The target is a helix-turn-helix transcriptional regulator from Actinotignum. Its site is mostly helical, a mix of charged, polar and nonpolar side chains with a few contributions from loops. The binder is a helical miniprotein of 94 residues.

Target sequence: MDLLPEVTQRSYEQARRNRLFLEALGTMRESKGISQDLVAQRLGVTPEWVSELESGVINPTLQRLHSYAVDIGVAIEYNVRDLDVE

Starting binder: SEEAMARRLDNDSLSAGLSPAERRRRRRRNRAARILNEKSQAFLFTLNYFIGMVRDHGGEMSEADIRRGLRILAGMLAIVLAALVALIRELRRD

Predicted starting complex, target first:
């Protein structure tokens, strides 16, 4: 059975969800009044890295993503949905 | 959204001291890079899936199935290359 067209659509949707999620993290950091420079200093990364993460220009490792979340005081909750039953 | 990202880029520490024209240029470059990254992710997710199909089920796939999959991947790759061209154009605009 060839599912490639559906996987293609799912791939685009997942990439879009990733971008929107990273942007939401940046919005949350900003709403909490935490500067990108402070986050960068605390995480040992460049301010460029923080800016690119929050704008969806780069993809972080899971470890870096969780470190970022802990630093700005947000919890990331993961929900997993079975796309084959939809 | 584009408006949320534009606002964030205007407020980040890297934008301090930039003229309005420099801020607009930075936003265009960043948007092009974001699009390239997003399209590249989608391509790689689909490519990895297809490689797995071929590895696990290649003996069962018809030639038509293989050709259809390759055609889909080629289309996605063309979109990635178009995004890369757009980024290169923005980087060369200075």
């Amino acid at each position: 059975m060839d599912l490639l067209p559906e996987v293609t659509q799912r791939s685009y949707e997942q990439a879009r969800r990733n971008r929107l999620f990273l942007e939401a993290l940046g919005t949350m950091r900003e709403s909490k009044g935490i500067s990108q420079d402070l986050v960068a200093q605390r995480l040992g990364v460049t301010p460029e890295w923080v800016s690119e993460l929050e704008s969806g220009v780069i993809n972080p490792t899971l470890q870096r993503l969780h470190s970022y979340a802990v630093d700005i005081g947000v919890a990331i909750e993961y929900n997993v949905r079975d796309l084959d039953v939809e | 959204s584009e408006e949320a990202m534009a606002r964030r880029l205007d407020n980040d520490s890297l934008s301090a001291g930039l003229s309005p024209a420099e801020r607009r240029r930075r936003r265009r470059r960043n948007r092009a890079a974001r699009i390239l990254n997003e399209k590249s992710q989608a391509f790689l997710f689909t490519l990895n899936y297809f490689i797995g199909m071929v590895r696990d089920h290649g003996g069962e796939m018809s030639e038509a199935d293989i050709r259809r999959g390759l055609r889909i991947l080629a289309g996605m790759l063309a979109i990635v290359l178009a995004a890369l061209v757009a980024l290169i154009r923005e980087l060369r605009r200075d």

Every structure and outcome described here is a computed prediction, and none comes from an assay. Each candidate makes its swaps on the template, meaning the best design so far.

The first candidate combines N30R and T46A in the binder's second helix. Asn30 hydrogen-bonds to target Ser55, while Thr46 lies against target Leu4 and hydrogen-bonds to Ser11. The variant looks, in prediction, like a worse binder than the template. Arg30 bonds to target Ser51 instead, and Ala46 holds Ser11 only through its backbone. Losing the threonine's packing may contribute.

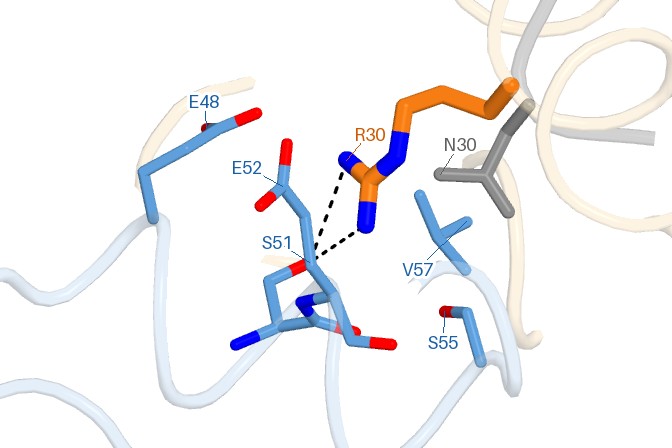
N30R beside target Ser51 and Ser55, with the old side chain gray, the new one orange and target residues blue. Each close-up shows one of several predicted models, with close polar atoms joined by dashes; the description keeps to bonds found in a majority of the models.

E63R and R68Q alter the third helix, where Glu63 has no lasting contact and Arg68 forms a salt bridge with target Asp2. Predicted recognition of the target is intact, though no better, and the template stays. Neither new residue engages the target, which suggests that this bridge is dispensable.

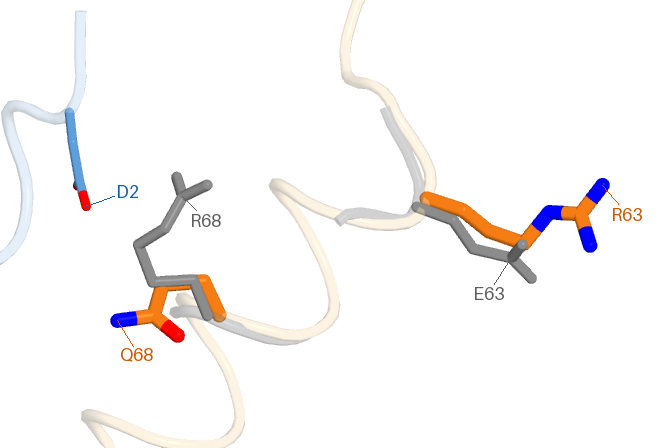
R68Q and E63R, with target Asp2.

The next swaps are E38L and I72Y. Glu38 rests on target Ala15 and Arg19, pairing with the arginine's charge, and Ile72 covers target Leu4 and Pro5. With both installed, the design is expected to be an inferior binder. Tyr72 keeps the packing and adds a hydrogen bond to target Thr8, but Leu38 shifts to Tyr12. Leaving Arg19 without its acidic partner is a plausible cost.

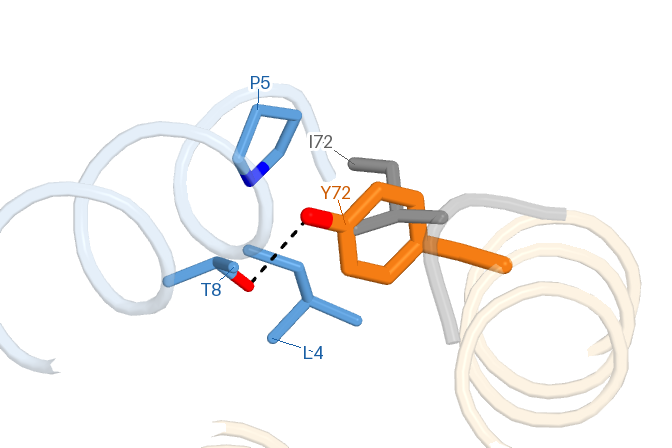
I72Y with target Leu4, Pro5 and Thr8.

S1M and S13K replace two loop serines: Ser1 grazes target Glu23, and Ser13 hydrogen-bonds to target Asp37. Computed affinity turns out lower. No reliable bound arrangement emerges, so contacts cannot explain the loss, although a lysine might have seemed a natural partner for the aspartate.

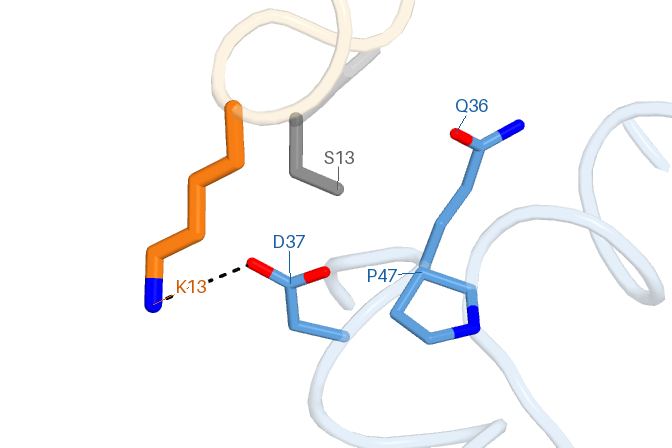
S13K near target Gln36, Asp37 and Pro47.

N11H changes a first-helix residue that brushes target Glu30, and T46R replaces the threonine touching target Leu4 and Ser11. What the pair produces is weaker predicted binding. His11 remains marginal, while Arg46 lies along target Val7 and Thr8, bonding to Thr8 and, by its backbone, to Ser11. A long, charged side chain may suit this uncharged patch poorly.

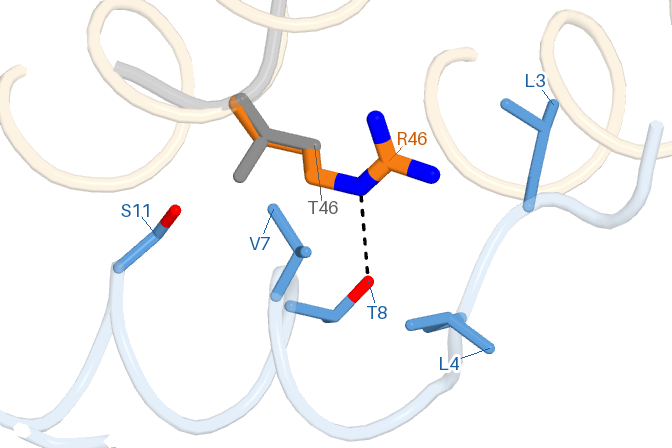
T46R among target Leu4, Val7, Thr8 and Ser11.

N11H is then paired with D65N, exchanging the asparagine near target Glu30 and an aspartate that sits close to the like charge of target Asp2. The binder carrying them underperforms the template in the model. Asn65 settles against target Met1 and His11 makes no stable contact, while binder Met5 and Arg8 lose interactions. A disturbed first helix may outweigh any relief of repulsion.

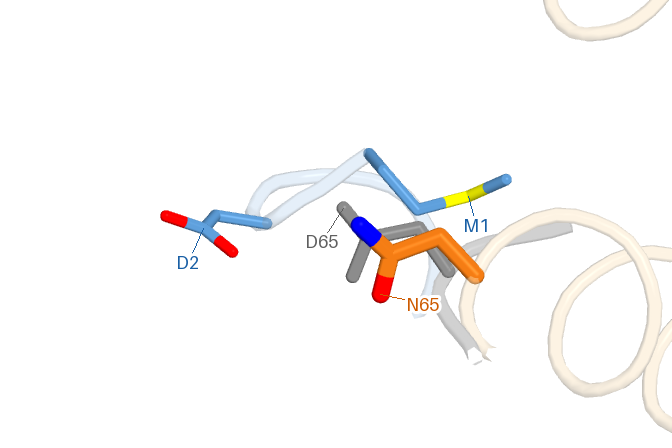
D65N beside target Met1 and Asp2.

F45A and D65Q remove a ring that spans target Ser11, Gln14 and Ala15, along with the acid near target Asp2. This variant looks like a better binder in prediction and becomes the template. Ala45 scarcely reaches Ser11, and Gln65 has no persistent partner. Less crowding, less repulsion or both could account for the gain.

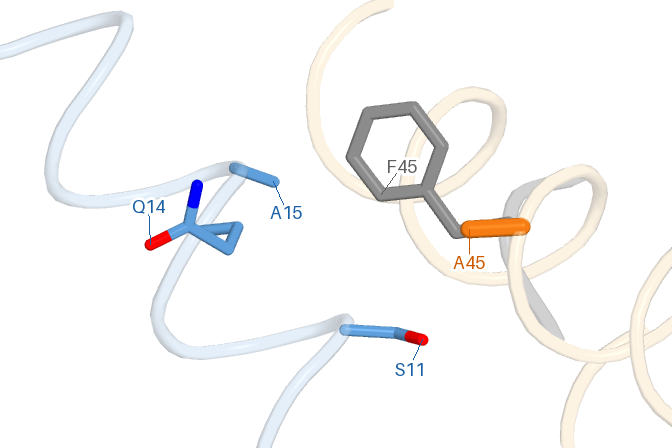
F45A facing target Ser11, Gln14 and Ala15.

E22Q and N30M follow. Glu22 stands clear of the target, whereas Asn30 has its hydrogen bond to target Ser55. Modelled recognition is better, and both swaps enter the template. Gln22 also stands clear, but Met30 packs against target Glu52 and Val57. A flexible nonpolar chain probably suits the valine's surface, though Gln22 may help indirectly.

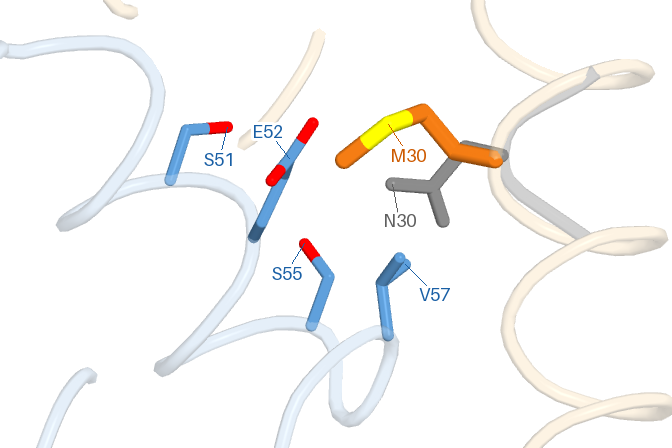
N30M with target Glu52, Ser55 and Val57.

R34A and A45R remove one arginine and introduce another. Arg34 leans on target Gly56 and Arg19, despite the shared charge, and Ala45 just reaches target Ser11. With these installed, the binder is predicted to be far inferior. Its placement becomes uncertain, leaving no contacts to interpret. Lost packing at 34 and renewed bulk at 45 are both possible causes.

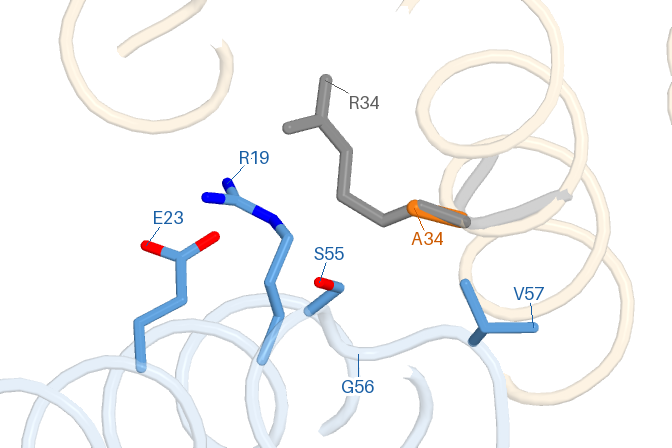
R34A laid onto the template's pose, near target Arg19, Glu23 and Gly56.

A42E and Q65D add two acids. Ala42 nestles against target Ser11 and Tyr12, and Gln65 now lightly touches target Met1. Predicted affinity turns out much lower. Glu42 extends to target Ala15, Asp65 again approaches Asp2, and binder Gln41 loses its hydrogen bond to target Asn18. Burying a carboxylate where a methyl group fitted is likely to be costly.

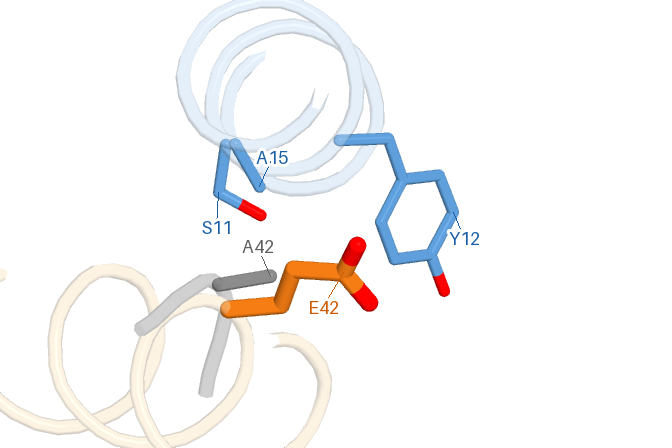
A42E against target Ser11, Tyr12 and Ala15.

L9Q and N37Y come next. Leu9 skims target Ser51 and Ser55. Asn37 rests on target Val57 and hydrogen-bonds to Asn59 and the backbone of Gly56. What results is far weaker computed binding, with no dependable docked position. A bulky ring is unlikely to reproduce the amide's bonds to this loop, although that remains an inference.

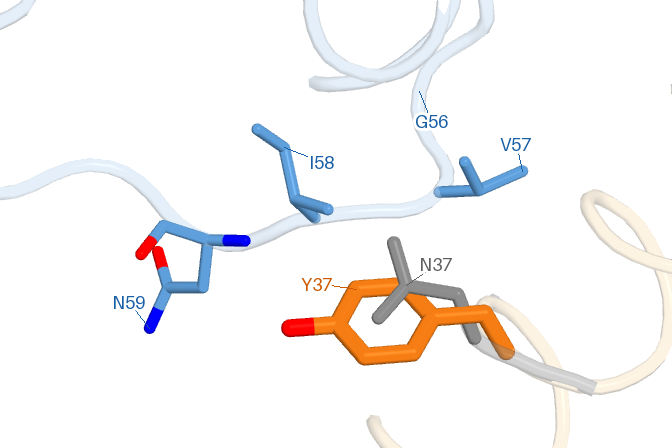
N37Y at the target loop from Gly56 to Asn59.

M30R and Y49A replace two packing residues, Met30 on target Glu52 and Val57, and Tyr49 on target Leu4 and Val7. The binder carrying them is predicted to fall far short of the template. Arg30 hydrogen-bonds to target Ser51 and Ser55 but leaves Val57, and Ala49 hardly reaches Val7. The new polar bonds apparently cannot repay the nonpolar contact lost in two places.

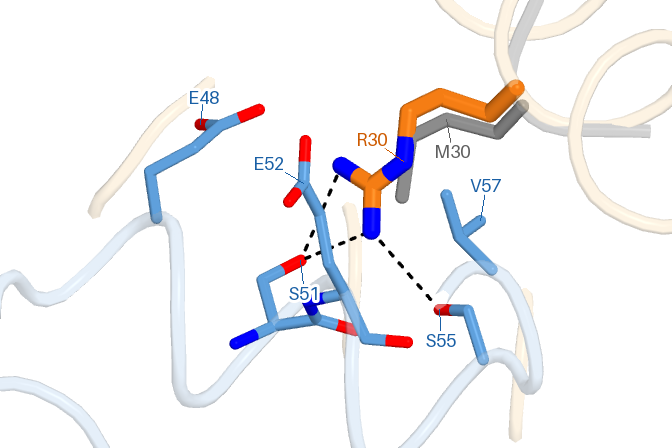
M30R with target Ser51, Glu52, Ser55 and Val57.

R8N accompanies N37F. Arg8 packs against target Gly26, hydrogen-bonds to Thr27 and the Glu23 backbone, and forms a salt bridge with Glu30, while Asn37 grips the target loop from Gly56 to Asn59. The variant looks like a much worse binder in the model, which cannot place it with confidence. Either swap could plausibly break a network of polar contacts.

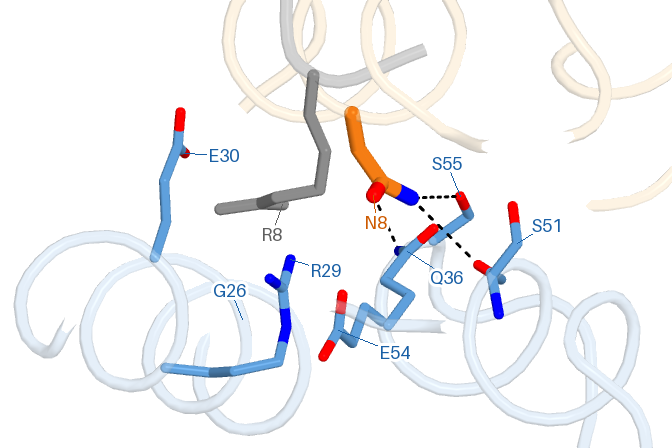
R8N near target Gly26, Arg29 and Glu30.

M30Y and Q65D exchange the methionine on target Glu52 and Val57 and the glutamine near target Met1. Predicted recognition is about the same, so the template is kept. Tyr30 retains both packing partners and bonds to target Ser51, while Asp65 lies against Met1. Covering Val57 may be what matters at 30. The tolerance of Asp65 here also points to Glu42 as the likelier cause of that earlier loss.

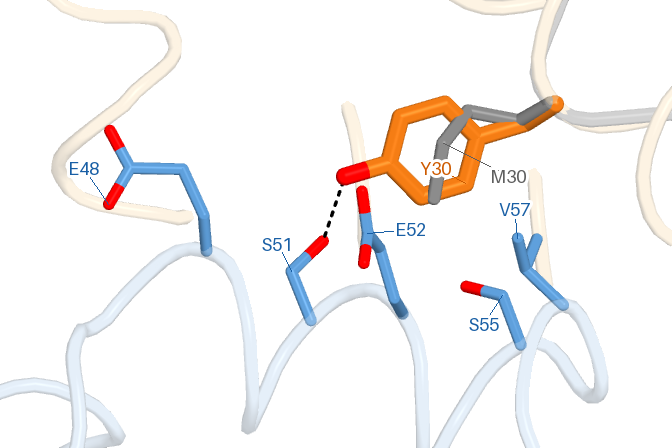
M30Y among target Ser51, Glu52, Ser55 and Val57.

A33M and N37A change two residues that touch target Val57, with Asn37 also bonding to Gly56 and Asn59. With these installed, the design is expected to be an inferior binder. Both replacements still contact Val57, but the hydrogen bonds are gone. Since a small residue at 37 also accompanies a loss, the amide itself probably matters.

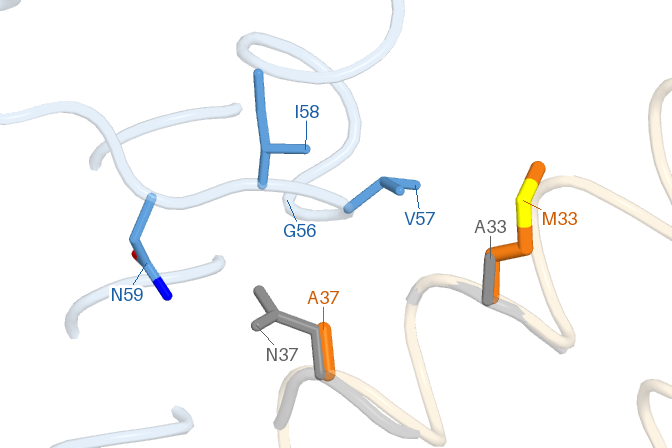
N37A and A33M beside target Gly56, Val57 and Asn59.

A4V and M5L lie in the first helix, where Ala4 has no regular partner and Met5 touches target Glu23 and Ser55. Computed affinity turns out higher, and this candidate becomes the template. Val4 takes over the packing on Glu23, Leu5 keeps Ser55, and binder Arg7 gains a salt bridge with target Glu30. Together the branched side chains may seat the helix better.

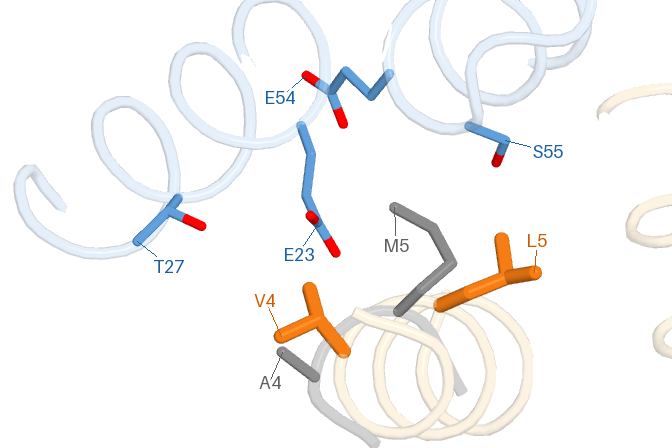
M5L and A4V with target Glu23, Thr27 and Ser55.

R7P and Q41M replace the arginine paired with target Glu30 and a glutamine that touches target Ala15 and hydrogen-bonds to Asn18. What they produce is much weaker predicted binding. Pro7 makes no lasting contact, and Met41 meets Ala15 and Asn18 without the bond. Binder Val4, Leu5 and Arg8 also lose contacts, consistent with proline distorting their helix.

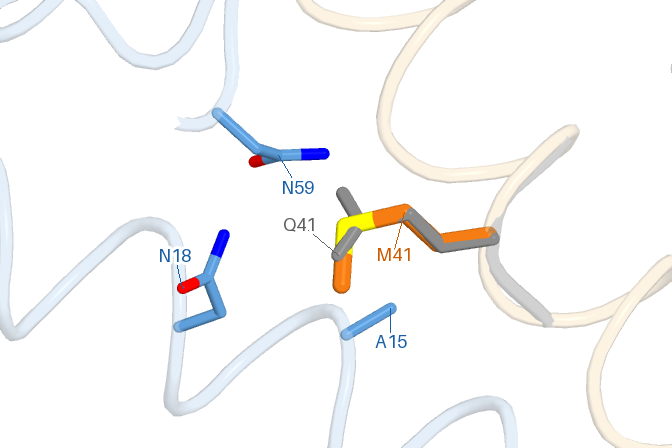
Q41M with target Ala15, Asn18 and Asn59.

L9R and M30R put arginines in place of the leucine skimming target Ser51 and Ser55 and the methionine on target Glu52 and Val57. This binder greatly underperforms the template in prediction. Arg9 forms a salt bridge with target Glu23, but binder Val4, Leu5 and Arg7 lose their partners. Arg30 again bonds to the serines and misses Val57. The added polar contacts seem to come at the expense of more useful ones.

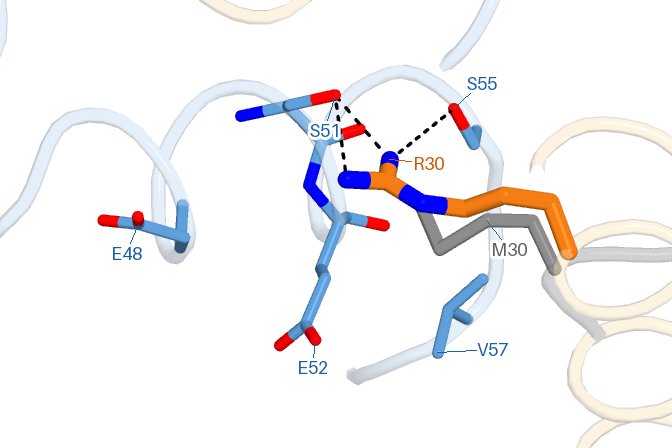
M30R near target Ser51, Glu52, Ser55 and Val57.

The best design overall carries A4V, M5L, E22Q, N30M, F45A and D65Q. It is predicted to bind far better than the starting design, and its interface is modelled with confidence.

Final binder: SEEVLARRLDNDSLSAGLSPAQRRRRRRRMRAARILNEKSQAFLATLNYFIGMVRDHGGEMSEAQIRRGLRILAGMLAIVLAALVALIRELRRD

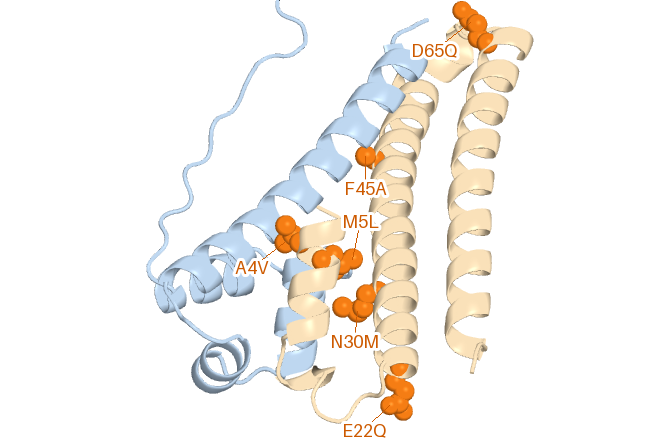
The final complex, with the target pale blue, the binder pale orange and the side chains that differ from the start as orange spheres.

The predictions favor a second helix that combines packing with well-placed polar groups, though the swaps came in pairs and individual roles are inferred. Position 30 prefers a side chain that covers target Val57, such as methionine or tyrosine. Asn37 bonds to the target's Gly56 and Asn59, Glu38 pairs with its Arg19, and Gln41 bonds to its Asn18, with Arg34 packed alongside. Alanine suits 42 and 45. Thr46, Tyr49, Phe50, Ile72 and Met76 cover the target's first helix, from Leu4 to Tyr12.

In the binder's first helix, the predictions favor branched nonpolar residues at 4 and 5, and arginines at 7 and 8 facing target Glu30. Glutamine serves at 65, although charge there and at 68 seems secondary. The changes to avoid are arginine at 9, 30, 45 or 46, an acid at 42, proline at 7, histidine at 11 and replacement of Asn37, each of which appears only in candidates predicted to bind less well.